Designing a nanobody against a PTS EIIB type-3 domain-containing protein

Starting nanobody: QVQLQESGGGLVQAGGSLRLSCAASGSSVSDLRMGWYRQAPGKQRELVAVIFLDATRYADSVKGRFTISRDNAKNTVYLQMDSLRPEDTAVYYCNALDFLGGITEYWGQGTQVTVSS

Target, a PTS EIIB type-3 domain-containing protein: MKKIYLFCSAGMSTSMLAQEMQNVADAHGLPLEVKAYSHSKIGDIVEQLHPDCILLGPQVKYLYEETNRRFKETAPVAVIDASDYGMMNGEKVLKTAIKLIKSFKK

The starting nanobody gripped two target helices and an adjoining loop. Its CDR3 placed F99 among target V24, H28, L30, L94, K95 and I98, flanked by its own L97, L100 and I103. CDR2 covered target P31 and the amino terminus, while CDR1 made polar contacts with target H28 and K102.

Every structure and outcome here was computed, with binding predicted from a model's assessment of the interface rather than measured. Numbering is sequential along each chain and follows no antibody scheme. Each variant was made from, and compared with, the best nanobody so far, called the parent sequence.

1. D31→F/L97→D replaced a salt bridge partner of target K102 and a leucine resting against target H28. Computed binding fell sharply. F31 lay against K102, and D97 hydrogen-bonded to H28. The new bond probably could not make up for losing a charge pair and a nonpolar contact.

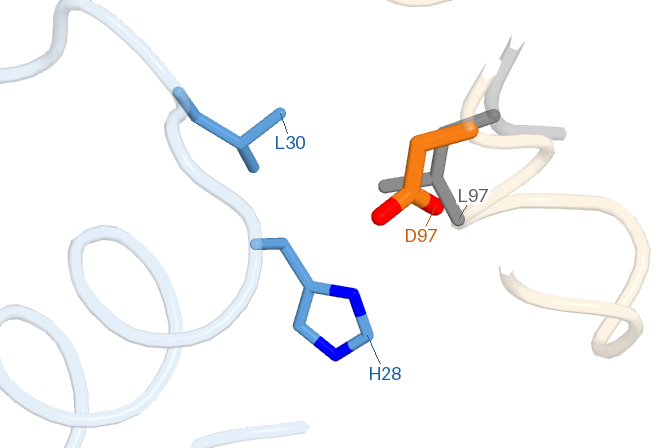
L97→D is shown with the old side chain gray, the new one orange, and target H28 and L30 blue. Each close-up shows one of several predicted models, with close polar atoms joined by dashes; the text follows the consensus of the predictions, so the two can differ.

2. F52→T/I103→L changed the ring covering target L30, P31 and I98 and the isoleucine touching target H28, E91 and K95. The modelled interface deteriorated badly, and no reliable pose emerged. Losing the broad ring seemed the likelier cause, although the replacements were not separated.

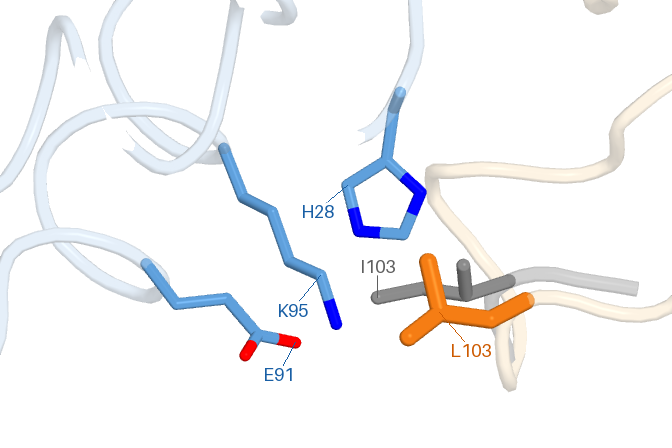
I103→L is shown beside target H28, E91 and K95.

3. L97→F/L100→Y put aromatics in place of two leucines, the first against target H28 and the second against target K95, I98 and K99. This variant was predicted to bind far more weakly and could not be placed with confidence. One or both rings may have been too bulky.

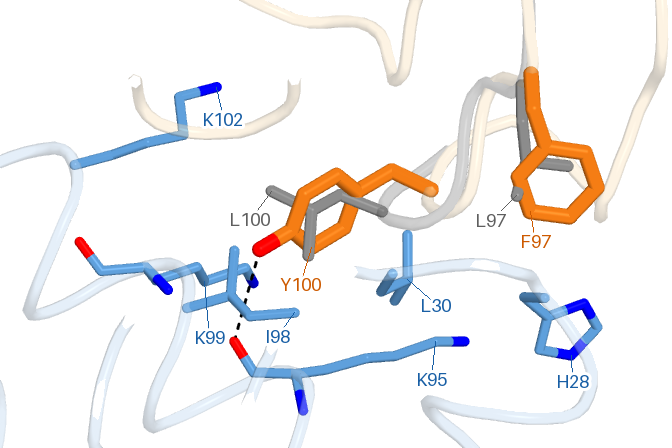
L97→F/L100→Y appears with target H28, K95, I98 and K99.

4. In L53→E/T56→M, the old leucine had touched target K2, I101 and K102, while the threonine had only grazed target P31. Computed binding dropped steeply. E53 retained a backbone hydrogen bond to K2 and formed a salt bridge with K102, but lost I101. Nonpolar contact may have mattered more here than charge pairing. M56 made no lasting contact.

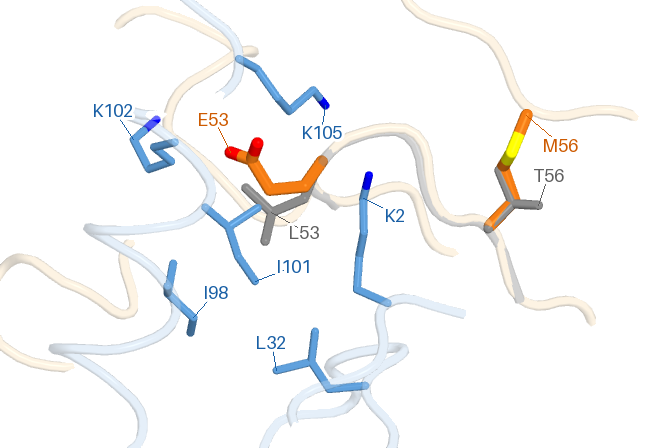
L53→E/T56→M is drawn with target K2, I101 and K102.

5. V50→T/F52→R altered a valine that brushed target G29 and P31, along with the ring over target L30, P31 and I98. Predicted binding was much weaker, with no dependable pose. A charged arginine plausibly suited this hydrophobic patch poorly.

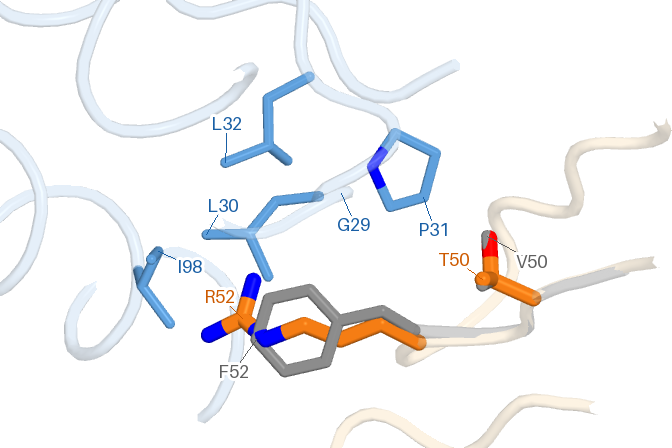
V50→T/F52→R is overlaid on the earlier pose, near target G29, L30, P31 and I98.

6. L53→Q/I103→Q introduced glutamines where leucine had met target K2, I101 and K102, and isoleucine had met target H28, E91 and K95. The modelled interface worsened greatly. Q53 kept only K102, while Q103 hydrogen-bonded to H28 and E91 but left K95. Polar bonds again seemed a poor exchange for nonpolar packing.

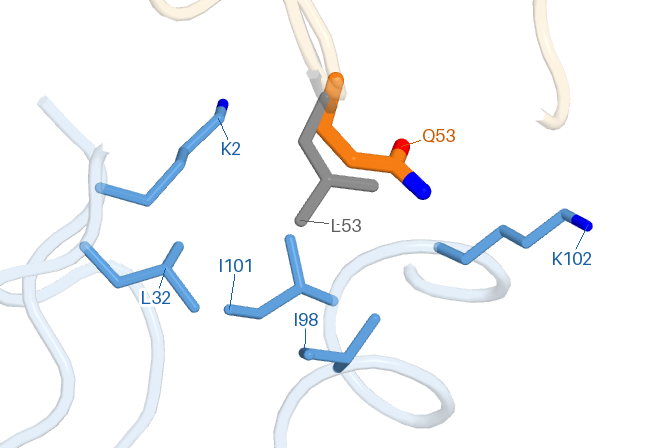
L53→Q is shown among target K2, I101 and K102.

7. E105→H replaced a CDR3 glutamate that had no persistent contact with the target. Computed binding went up, and this variant became the parent sequence. H105 only skimmed target H28, so the contacts explained little. Removing a negative charge may have helped.

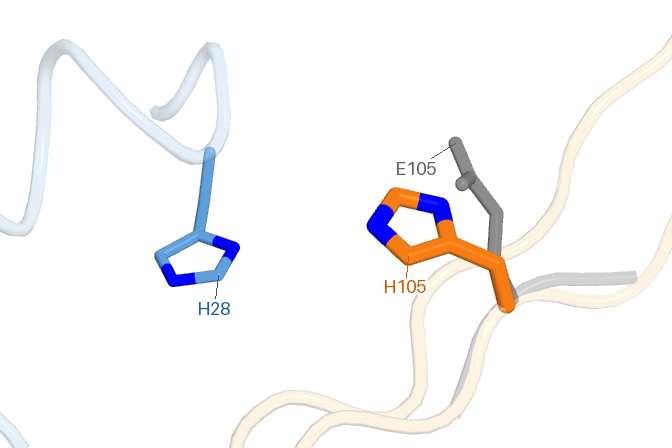
E105→H appears beside target H28.

8. L53→H/L97→Y exchanged the leucine against target K2, I101 and K102 and the leucine against target H28. The nanobody was predicted to bind much more weakly, and its placement was uncertain. Rigid, more polar rings may have fitted these sites poorly.

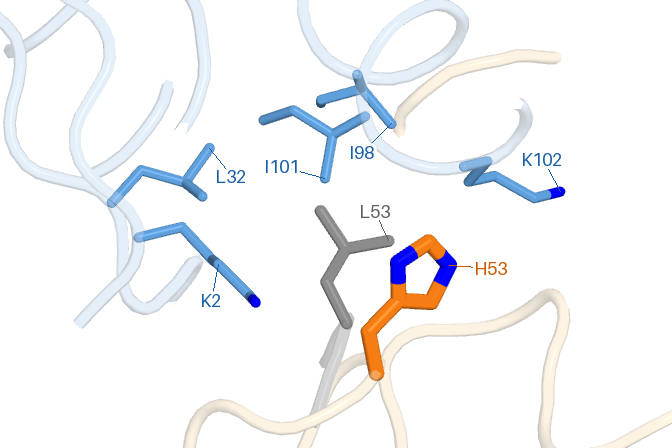
L53→H is superimposed on the earlier pose, with target K2, I101 and K102.

9. L100→P changed only the leucine lying across target K95, I98 and K99. Computed binding went down sharply. P100 gained a backbone hydrogen bond with K95 but lost I98, and binder D31 traded its salt bridge with target K102 for a backbone hydrogen bond. Proline probably lacked leucine's reach and constrained the loop.

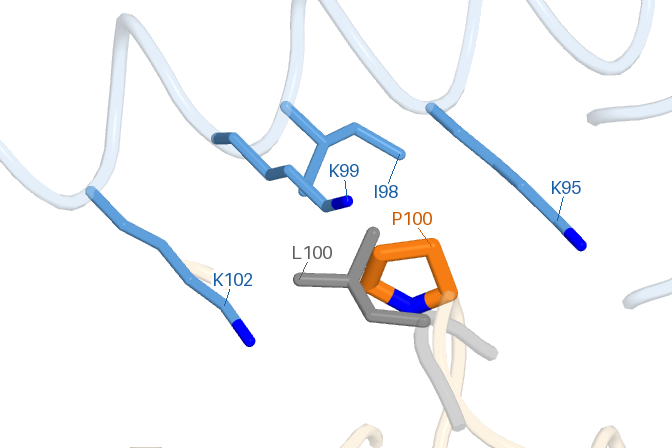
L100→P is drawn with target K95, I98, K99 and K102.

10. F52→Y/G102→D added a hydroxyl to the ring on target L30, P31 and I98, and replaced a glycine with no regular target partner. The modelled interface improved, and both replacements entered the parent sequence. Y52 kept the ring's contacts, D102 remained unengaged, and binder G101 gained a backbone hydrogen bond to target K95. CDR3 may have settled more favorably, but neither replacement could be credited alone.

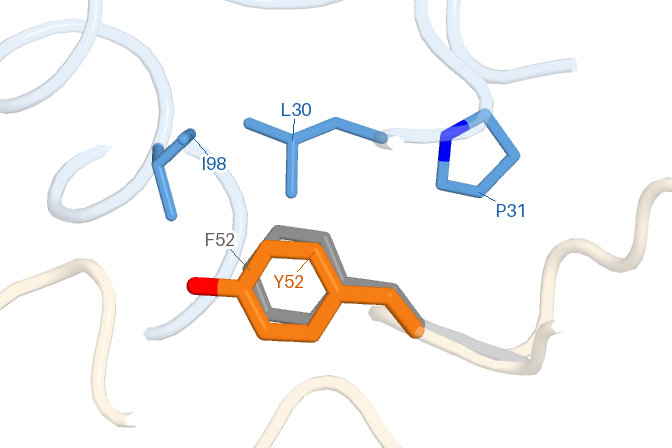
F52→Y is shown against target L30, P31 and I98.

11. L97→Y, this time alone, replaced the leucine beside target H28. Predicted binding weakened. Y97 both touched and hydrogen-bonded to H28, but binder G101 lost its bond to target K95, and binder I103 lost target E91 and K95. The larger ring apparently displaced the rest of CDR3.

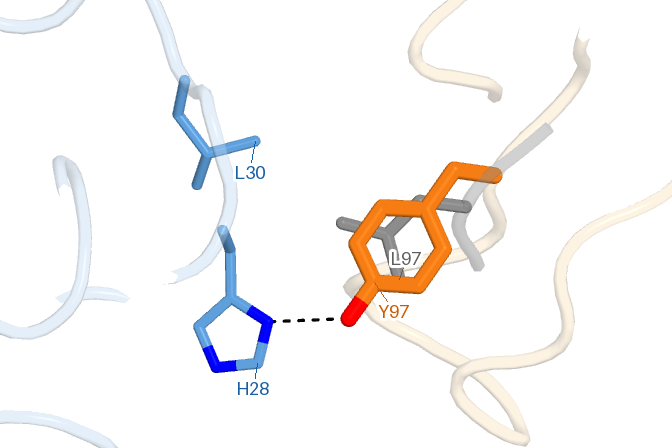
L97→Y appears with target H28 and L30.

12. L97→N/L100→Y changed the leucine on target H28 and the one spanning target K95, I98 and K99. The modelled interface deteriorated severely, leaving no trustworthy pose. As in variant 3, the result suggested a preference for leucine at one or both positions.

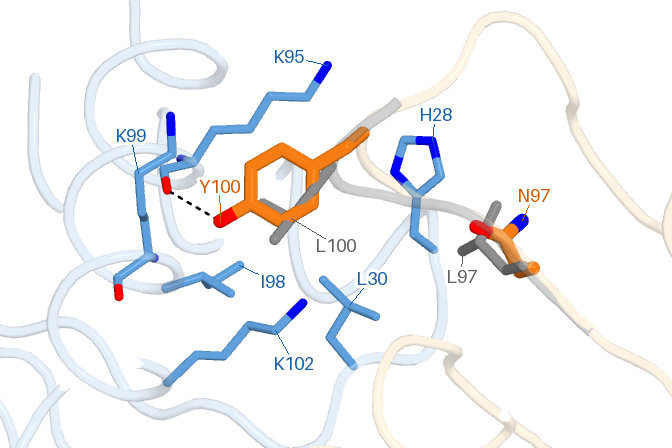
L97→N/L100→Y is drawn beside target H28, K95, I98 and K99.

13. F99→M replaced the ring nestled among target V24, H28, L30, L94, K95 and I98. Computed binding went down. M99 reached only H28, L30 and I98, although binder R57 gained a hydrogen bond to the backbone of target L30. The slimmer methionine probably filled the space between the helices less completely.

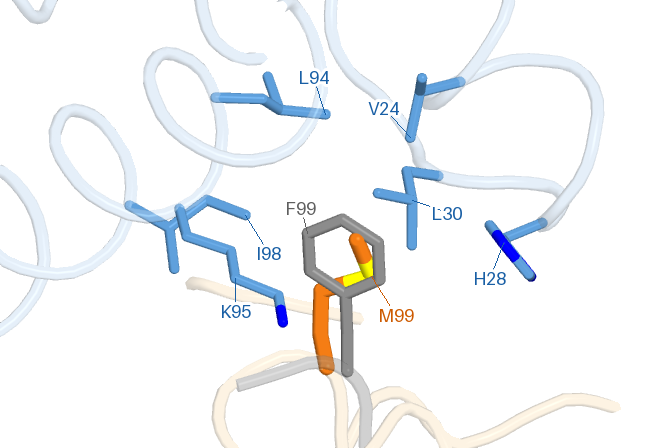
F99→M is shown among target V24, H28, L30, L94, K95 and I98.

14. Y52→K substituted lysine for the aromatic covering target L30, P31 and I98. The variant was predicted to bind far more weakly, and no convincing pose was found. This single replacement supported what variants 2 and 5 had suggested: the patch preferred a ring to a small polar or positively charged side chain.

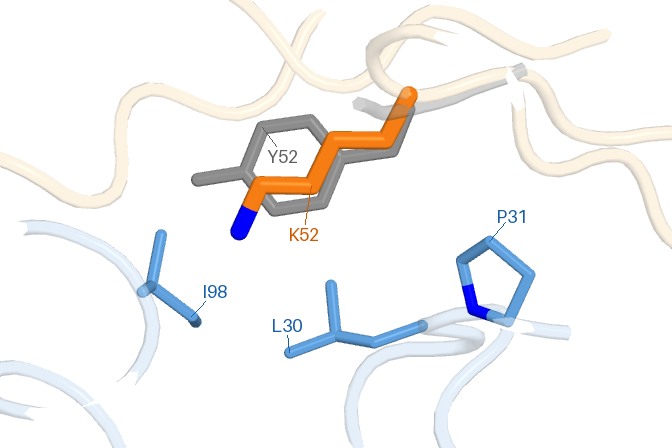
Y52→K is laid onto the earlier pose, beside target L30, P31 and I98.

15. L32→Y/R57→M changed a CDR1 leucine without stable target contact and an arginine that lightly brushed target M1, D26, L30 and P31. The nanobody was predicted to bind more tightly, so both replacements were carried forward. M57 rested on target G29 and P31, and binder V50 now pressed against P31 too. Methionine plausibly suited this nonpolar loop, though Y32, still without a steady partner, could have contributed indirectly.

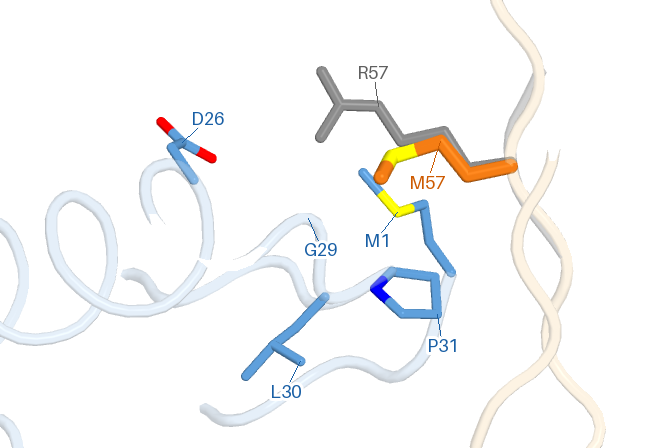
R57→M appears with target M1, D26, G29, L30 and P31.

16. S30→H/R33→H replaced a serine grazing target K102 and an arginine that touched target L30 and hydrogen-bonded to the backbone of target H28. The modelled interface deteriorated. Binder H30 made no lasting contact, while H33 kept target L30 but bonded to the backbone of target G29 instead. Binder L97 also lost target H28, suggesting that arginine's length had helped hold this region together.

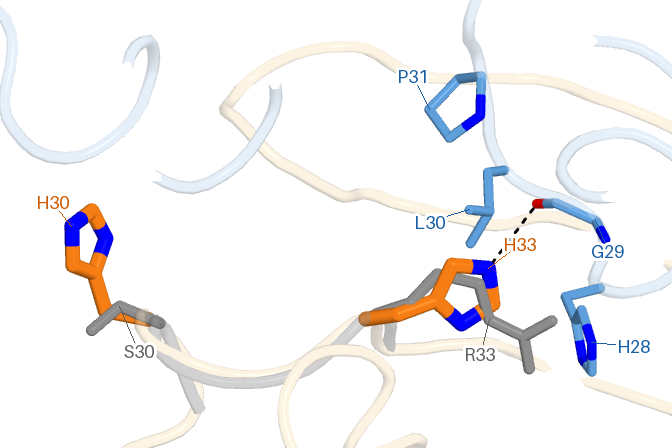
S30→H/R33→H is shown with target H28, G29, L30 and P31.

17. L97→Y/G101→I altered the leucine against target H28 and the glycine whose backbone bonded to target K95. Computed binding declined. Y97 hydrogen-bonded to H28, but the K95 bond vanished, binder I103 lost target E91 and K95, and binder V50 lost target P31. The resemblance to variant 11 suggested that tyrosine alone could explain much of this.

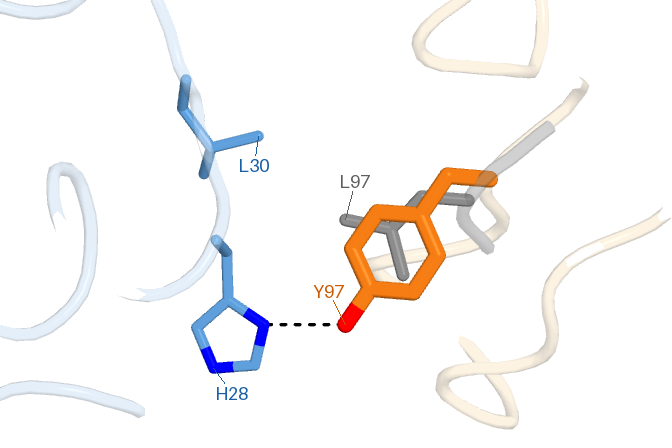
L97→Y is drawn next to target H28 and L30.

18. A55→M/L100→I enlarged the alanine on target M1, K2 and P31 and moved the branch point of the leucine on target K95, I98 and K99. Predicted binding was weaker. Both new residues kept those partners, yet binder D31 lost its salt bridge to target K102, binder L53 its backbone bond to target K2, and binder V50 its contact with target P31. The altered shapes may have shifted how the nanobody sat.

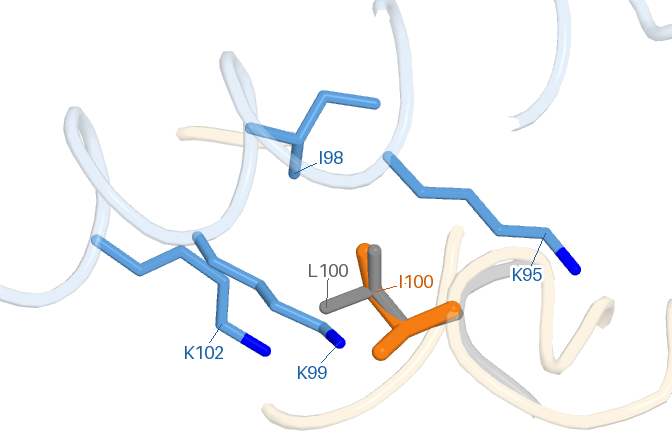
L100→I appears beside target K95, I98, K99 and K102.

The best design was variant 15, carrying L32→Y/F52→Y/R57→M/G102→D/E105→H. It was predicted to bind far more tightly than the starting nanobody, and its interface was modelled with confidence.

Final nanobody: QVQLQESGGGLVQAGGSLRLSCAASGSSVSDYRMGWYRQAPGKQRELVAVIYLDATMYADSVKGRFTISRDNAKNTVYLQMDSLRPEDTAVYYCNALDFLGDITHYWGQGTQVTVSS

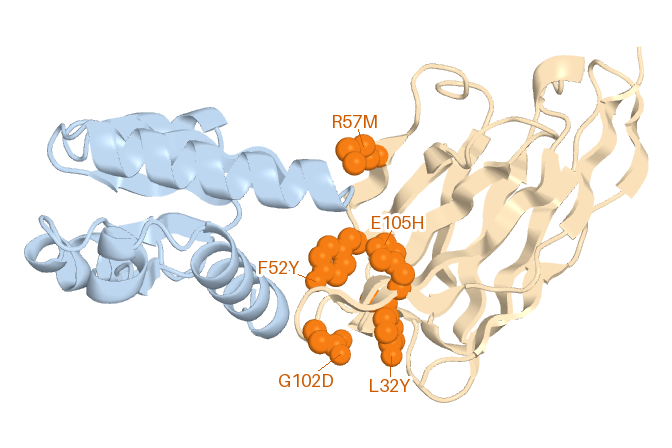
The final complex is shown with the target pale blue, the nanobody pale orange, and side chains that differ from the start as orange spheres.

The predictions favored a closely fitted, largely hydrophobic interface built around two binder aromatics: phenylalanine at 99 between the target helices, and tyrosine or phenylalanine at 52 over target L30, P31 and I98. Around them, the best design kept leucines at 53, 97 and 100, isoleucine at 103 and a small alanine at 55, with methionine at 57 on the target loop, although much of that evidence came from paired replacements. Binder D31, R33 and the backbones of L53 and G101 supplied the polar links, and histidine was preferred to glutamate at 105. The predictions disfavored positive charge at 52, tyrosine at 97, proline at 100, and new hydrogen bonds or salt bridges that came at the cost of existing packing.